The target is an HPr family phosphocarrier protein from Butyricicoccus, possibly just one domain of it, and the binder is a nanobody.

Target sequence: KKEVPIQMITIEHTVSESVFVHAQVAAELTQKIKPLSSTVRLVKDNASVDANSILSIIGMSIKGGDHISFILSGDSEKQDAKTLSAYLSEKL

Starting nanobody: DVQLVESGGGLVNPGGSLRLSCAASGRTISNDSVGWFRQAPGKEREFVVAITGFGRTIDAVSLEGRFTISRDNAKNTVYLQINSLRPEDTAVYYCASVRGNIRASLPDDDFFDYWGQGTLVTVSS

Structure prediction before any mutation:
């Protein structure tokens, strides 16, 4: 059996000053993440949550100027990261 | 959407240093992740070093820290400083970018979307 090294891709993002991540924003974000095949975690201030959980995202209290990260792993992580990164640049 | 042009290659002596430039046009790359690759004759293109928009760098472990990437956003340019040059560093060096502040733990060609044409570095033997 041949083992393949595990790759992960990290998106680092600074939230736009005009943004506050409330329930509607968190729901839109999870709708973008849900069809991705990668496992996606959201990181802020050393706290990490499942990025498919609307309530967990709201609980992160993300606001304009915050530095956040998304960590993706899976067979399609490269494409998924590019897809999510484009969304973040446009909407957050 | 962005055009990348490498420059600064040439013939250098072993032990010397060289700085390569990657100038971007068409849009700013201040929020792009930018990397350098190289391809020696008869070999596959390999990752050298990358820098994110936040300034985090990712180095290829086998290069022993001889390669330093930096960015000058005012000039829309990324640099590769190559120190302690060896004949095996002879290669065409390519600049590549991807939109967004993303980094891979194992960067490869598919990760980057935009590529320059390359600049040749020859280290005399």
């Amino acid at each position: 059996k041949k083992e393949v090294p595990i790759q992960m891709i990290t998106i680092e993002h600074t939230v736009s000053e005009s943004v506050f991540v409330h329930a509607q924003v968190a729901a839109e974000l999870t709708q973008k993440i849900k069809p991705l095949s990668s496992t996606v975690r959201l990181v802020k201030d050393n706290a990490s949550v499942d990025a498919n959980s609307i309530l967990s995202i709201i609980g992160m209290s993300i606001k304009g100027g915050d530095h956040i990260s998304f960590i993706l792993s899976g067979d399609s992580e490269k494409q998924d990261a590019k897809t999510l990164s484009a969304y973040l640049s446009e909407k957050l | 959407d962005v055009q990348l042009v490498e420059s600064g290659g040439g013939l250098v002596n072993p032990g010397g240093s060289l700085r390569l430039s990657c100038a971007a046009s068409g849009r700013t790359i201040s929020n792009d992740s930018v990397g350098w690759f190289r391809q020696a004759p008869g070999k596959e293109r390999e990752f050298v070093v990358a820098i994110t928009g936040f300034g985090r760098t990712i180095d290829a472990v086998s290069l022993e820290g001889r390669f330093t990437i930096s960015r000058d956003n005012a000039k829309n340019t990324v640099y590769l400083q190559i120190n302690s040059l060896r004949p095996e560093d002879t290669a065409v060096y390519y600049c590549a970018s991807v939109r967004g502040n993303i980094r891979a733990s194992l960067p490869d060609d598919d990760f980057f979307d935009y590529w320059g044409q390359g600049t040749l570095v020859t280290v005399s033997s």

The site is a target strand running from M8 to H13, the loop residue Q7 before it, and a nearby helix carrying K78 and K82. The starting binder lays CDR3 along that strand, while CDR2 meets target E12. Numbering is sequential along each chain, not an antibody scheme. All structures and binding effects here are computed, not measured.

Each mutant is compared with the parent sequence, meaning the best design so far. Substitutions are always in the binder.

## Mutant 1: N101P+L106S

With N101P+L106S in place, the binder is predicted to underperform the parent sequence. No reliable pose emerges. In the parent, binder N101 pairs backbone to backbone with target E12, and binder L106 rests against target Q7. Proline lacks an amide hydrogen and could disrupt that pairing, but the substitutions can't be separated.

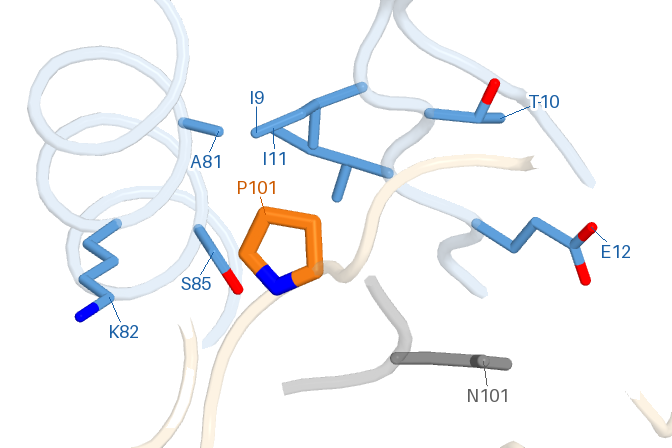
N101P, overlaid on the parent's pose near target I11 and E12, with the old side chain gray, the new one orange and the target blue. In every panel, a dashed line is a polar contact in that particular model; a bond that most other predictions lack is treated as absent in the text.

## Mutant 2: T52K+A104R

T52K+A104R is predicted to weaken binding. Binder T52 in CDR2 only grazes target E12, as A104 in CDR3 does target Q7, M8 and I9. Long cationic side chains may crowd these spots, though the model settles on no pose to check.

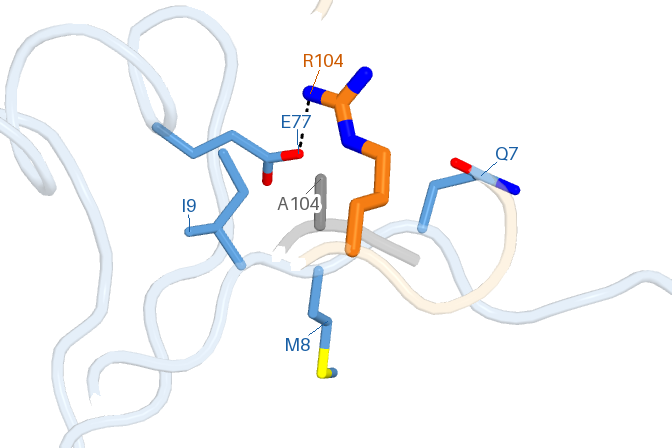
A104R beside target Q7, M8 and I9.

## Mutant 3: G100D+F112Y

Swapping in G100D+F112Y is expected to leave a much weaker binder. These CDR3 residues originally just brush the target helix, at S85 and K82 respectively. The mutant has no dependable pose; perhaps the loop needs glycine's flexibility.

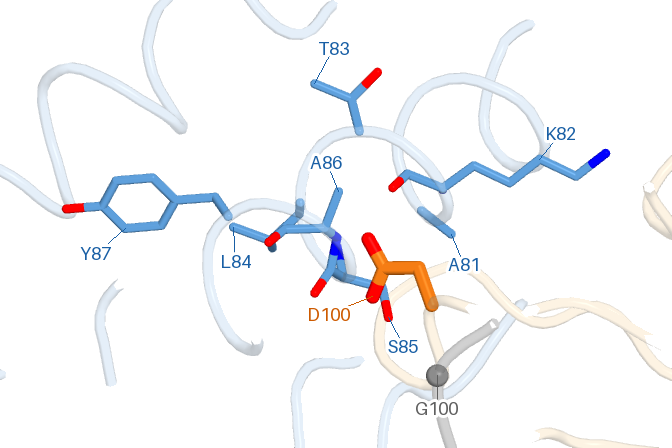
G100D, overlaid on the parent's pose near target K82 and S85.

## Mutant 4: R103N+F112D

For R103N+F112D, predicted binding is far weaker than the parent's. Binder R103 had paired with the backbone of target T10 and formed a salt bridge with E12, while binder F112 had little target contact. The mutant can't be placed confidently. Losing two large side chains may unsettle CDR3.

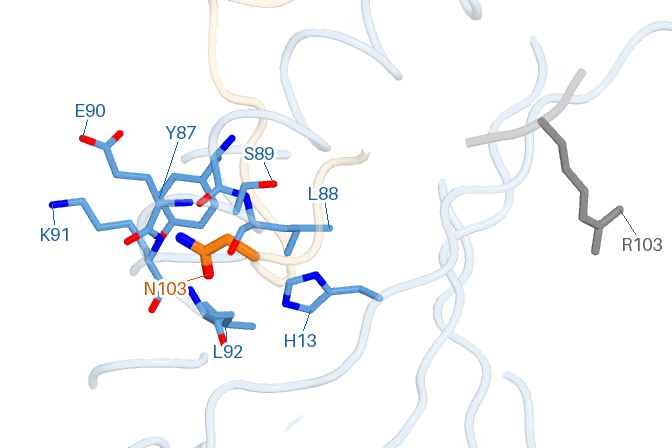
R103N, overlaid on the parent's pose, with target H13, L88 and S89.

## Mutant 5: R103F+A104P

For predicted binding, R103F+A104P is beneficial. Binder F103 keeps the backbone bond to target T10, and the salt bridge to E12 proves dispensable. Binder P104 packs against target I9, which alanine only skimmed, and binder I102 and F111 gain packing on target K82 and K78. Proline may stiffen the loop in a useful shape. Both substitutions carry forward.

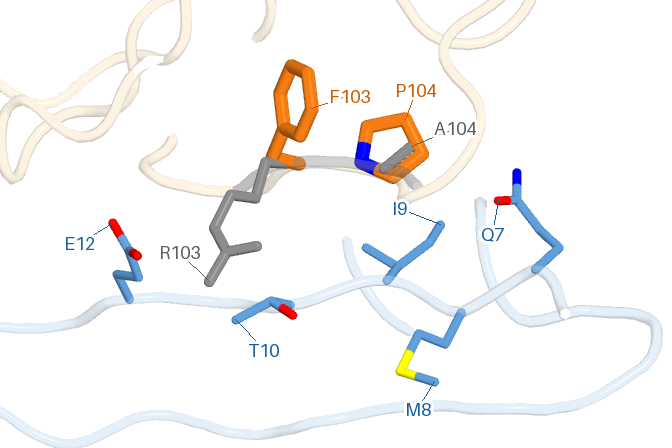
R103F+A104P along target I9, T10 and E12.

## Mutant 6: F54S+N101G

Carrying F54S+N101G, the binder is predicted to fall behind the parent sequence. In CDR2, S54 trades phenylalanine's packing on target E12, H13, T14 and H67 for a hydrogen bond to E12. Binder G101 still pairs with the E12 backbone but loses asparagine's extra hydrogen bond and packing. Either loss could matter.

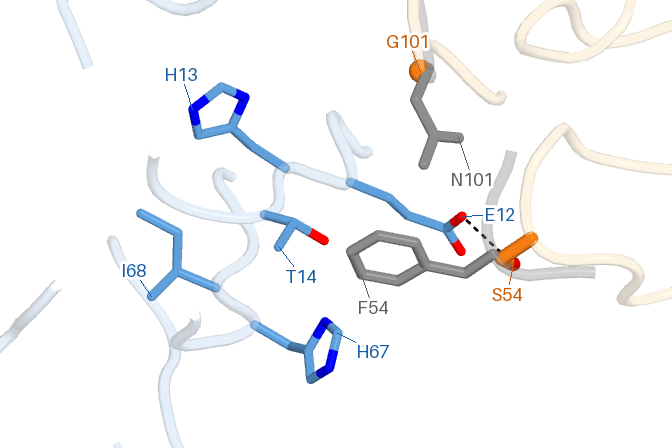
F54S+N101G near target E12, H13, T14 and H67.

## Mutant 7: I58Y+S105V

The model predicts that I58Y+S105V weakens binding. Binder position 58 in CDR2 makes no lasting contact with either side chain. Binder V105 keeps the backbone pairing with target M8 and packs against it, but gives up serine's hydrogen bonds to target I6, Q7 and M8. That may be a poor trade in this parent.

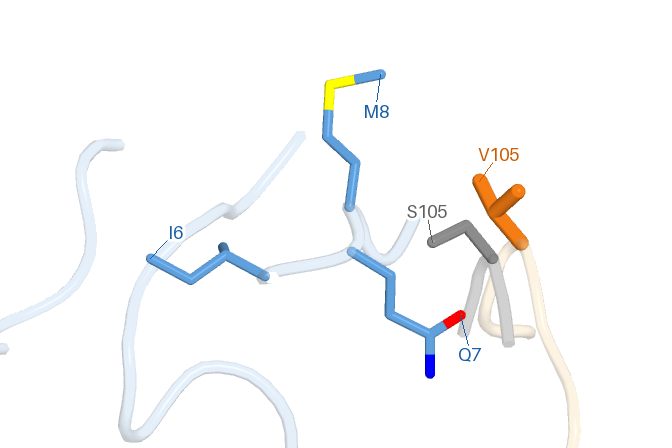
S105V beside target I6, Q7 and M8.

## Mutant 8: F54S+I58Y

Introducing F54S+I58Y is expected to give a stronger binder. Binder S54 again gives up aromatic packing, but now both it and the previously idle position 58 hydrogen-bond to target E12. Hydroxyls suit a carboxylate, which may explain the gain.

CDR3 shifts too. Binder D110, F111 and D113 gain polar contacts with target K78, while D108 loses its salt bridge there and I102 and P104 lose some packing. Each substitution was earlier part of a losing pair, so context evidently matters. Both join the parent sequence.

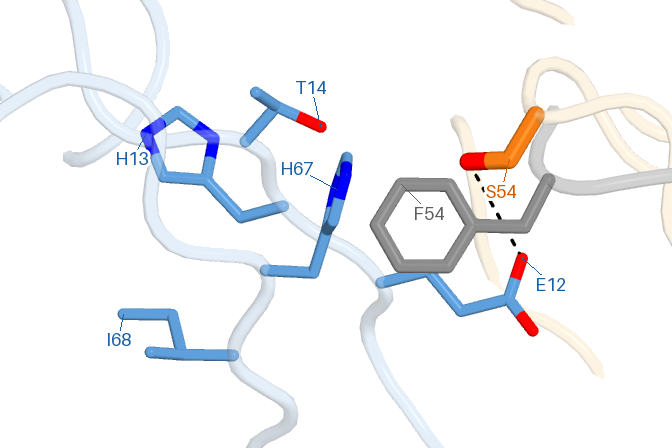
F54S near target E12, H13, T14 and H67.

## Mutant 9: S54L+P104A

The S54L+P104A mutant has weaker computed binding than the parent. Binder L54 packs on target E12 but can't hydrogen-bond to it. Position 104 touches the strand only lightly either way, yet neighboring binder S105 loses its bonds to target M8. New packing by binder F103 and a restored D108 salt bridge apparently don't compensate.

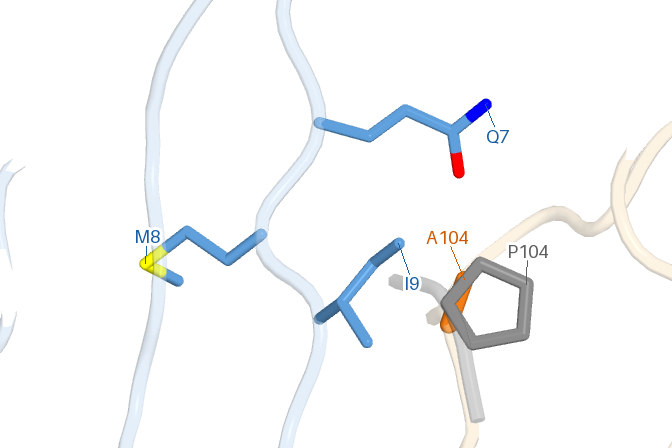
P104A beside target Q7, M8 and I9.

## Mutant 10: R99D+S105V

R99D+S105V is helpful for predicted binding. Binder V105 keeps the backbone pairing and replaces serine's side-chain bond to target M8 with packing; valine suits both a strand and a methionine neighbor. Binder position 99 in CDR3 hardly touches target K82 before or after, but reversing its charge may favor the lysine-bearing helix. S105V lost with another partner, so it can't simply take the credit. Both are kept.

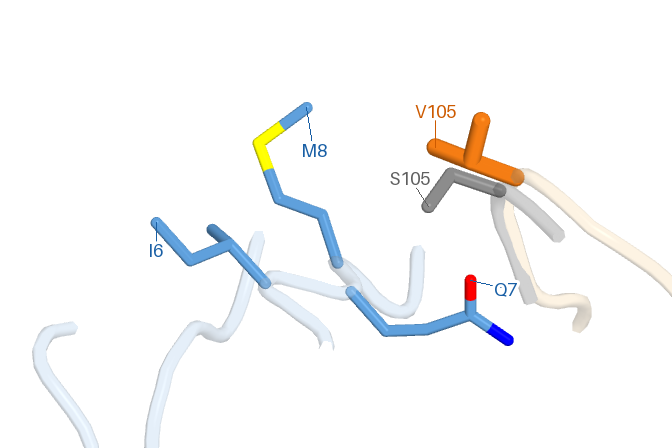
S105V next to target I6, Q7 and M8.

## Mutant 11: D32N+S33A

With D32N+S33A, the binder is predicted to do worse than the parent sequence. Neither CDR1 position holds a contact, old or new. Binder D110 loses its backbone bond to target K78, suggesting an indirect effect.

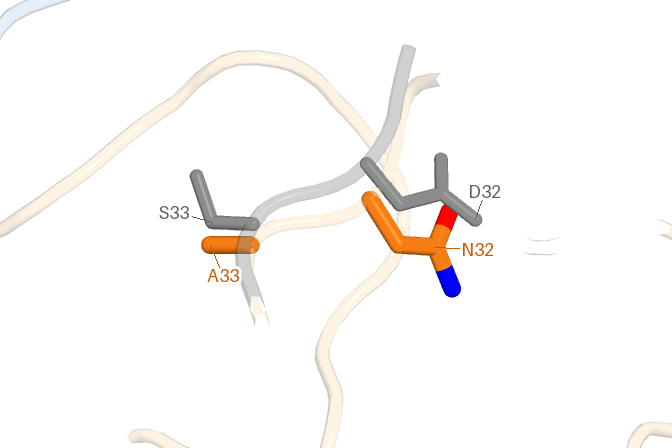
D32N+S33A, with no target residue close enough to draw.

## Mutant 12: D32N+N101G

D32N+N101G is predicted to weaken binding sharply, and no trustworthy pose remains. Binder D32 has no steady contact, but binder N101 packs on target E12 and hydrogen-bonds to E12 and S85. Glycine removes its side chain and probably loosens the loop. Both mutants containing N101G lose, though neither isolates it.

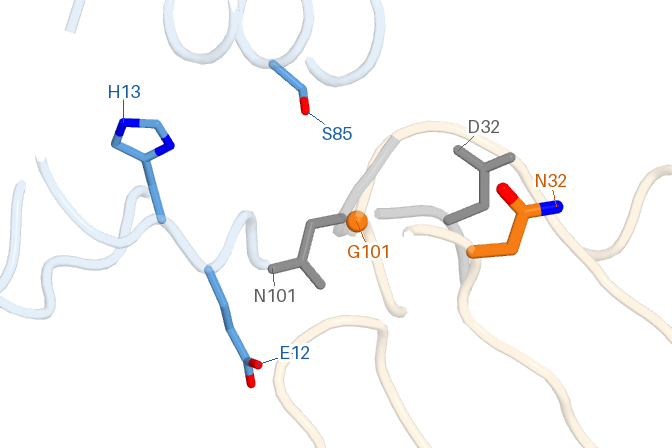
D32N+N101G with target E12, H13 and S85.

## Mutant 13: D32N+L106S

Swapping in D32N+L106S is expected to make a weaker binder. Binder position 32 stays off the target, and binder S106 keeps the backbone bond that leucine made to target Q7. The contacts don't explain the drop.

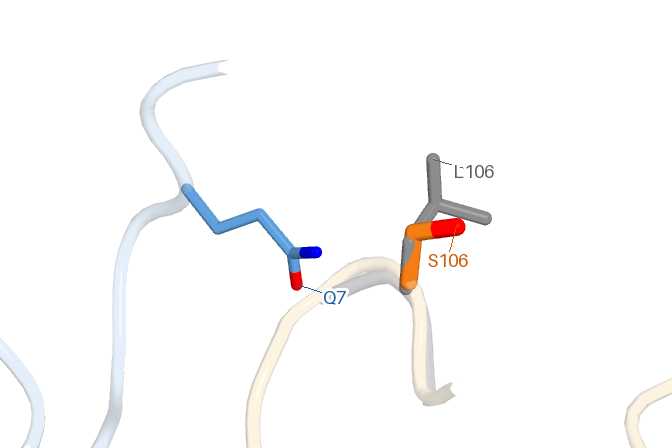
L106S beside target Q7.

## Mutant 14: S33A+L106S

For S33A+L106S, predicted binding is on par with the parent's. Binder position 33 remains out of contact, and S106 now only brushes target Q7, so that bond seems expendable. Since this pair is tolerated, D32N is the likely culprit in mutants 11 and 13, perhaps through loop shape or lost negative charge. The parent stays.

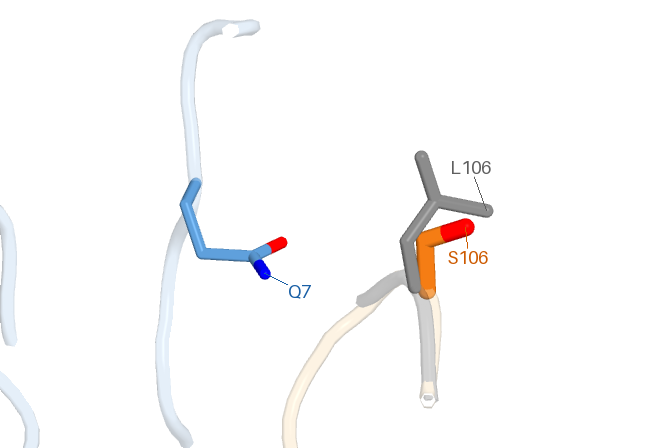
L106S near target Q7.

## Mutant 15: R56Y+I102L

For predicted binding, R56Y+I102L is harmful. Binder Y56 in CDR2 merely packs on target E12, where arginine made a salt bridge. Binder L102 keeps target A81 but moves from I11 toward I9 and K82. Binder N101 loses its pairing and packing with E12, and the S54 bond shifts to the E12 backbone. The poorer grip on that glutamate is a plausible cause.

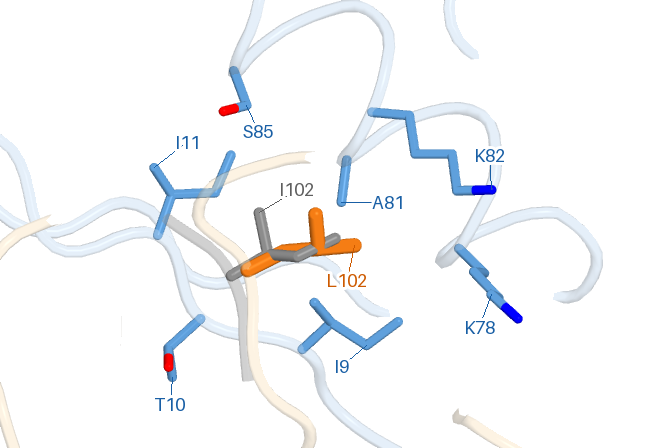
I102L among target I9, I11, A81 and K82.

## Mutant 16: N31S+T52W

With N31S+T52W in place, the binder is predicted to underperform the parent by a wide margin. Binder N31 in CDR1 had hydrogen-bonded to target S89, and binder T52 to target E12; neither replacement holds a contact. Serine may be too short and tryptophan too bulky. Binder F103 gains packing on the strand, but F111 loses its packing on target K78.

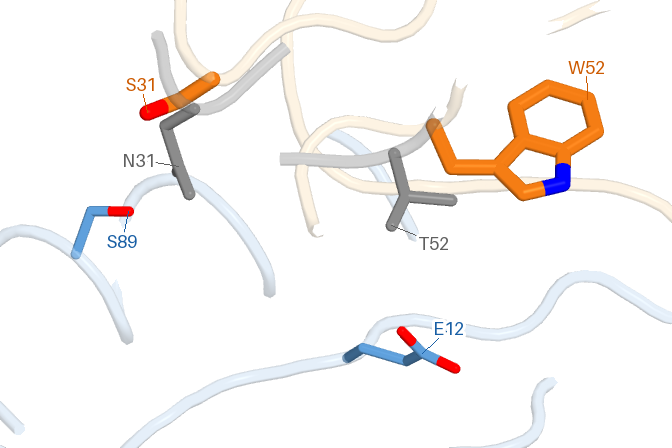
N31S+T52W with target E12 and S89.

## Mutant 17: N31E+S54K

N31E+S54K is predicted to weaken binding greatly. Binder E31 loses the bond to target S89. Binder K54 only grazes target E12 despite the opposite charge, suggesting that serine's fit matters more. Binder N101 also loses its pairing with E12, and D110 its bond to target K78.

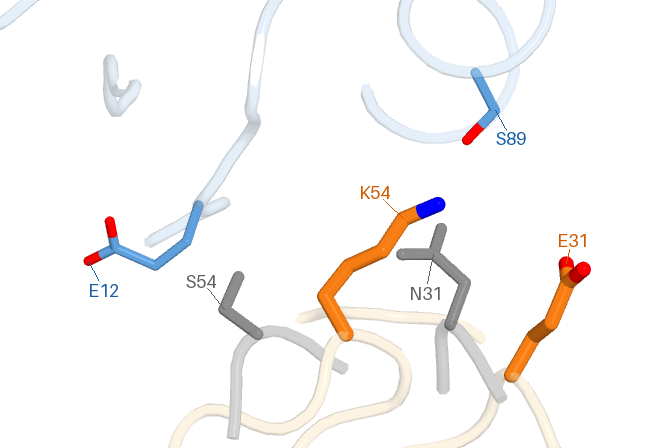
N31E+S54K with target E12 and S89.

## What this target wants

The best design is mutant 10, carrying F54S+I58Y+R99D+R103F+A104P+S105V. Its predicted binding is far better than the starting design's, with moderate confidence in the interface.

Final sequence: DVQLVESGGGLVNPGGSLRLSCAASGRTISNDSVGWFRQAPGKEREFVVAITGSGRTYDAVSLEGRFTISRDNAKNTVYLQINSLRPEDTAVYYCASVDGNIFPVLPDDDFFDYWGQGTLVTVSS

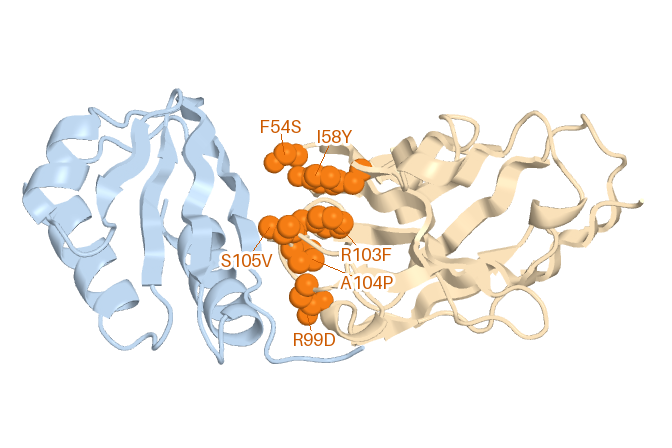
The final complex, with the target pale blue, the binder pale orange and substituted side chains as orange spheres.

The predictions favor a CDR3 that pairs like a strand, through binder N101, F103 and V105, with target E12, T10 and M8. They favor asparagine at 101 followed by nonpolar residues: I102 against target I11 and A81, then F103, P104 and V105.

Around target E12, they favor small hydroxyl side chains at binder 52 and 54, plus the R56 salt bridge. Y58 arrives with an improvement, but its bond to E12 is absent from the final model. On the helix, binder F111 packs on target K78, D113 bridges K78 and K82, and N31 bonds to S89.

They disfavor proline or glycine at binder 101, long or bulky replacements for T52 and S54, and losing D32. Changes at N31, G100 and F112 accompany large predicted drops, while S33A+L106S is tolerated. Because substitutions always come in pairs, these single-position preferences remain inferences.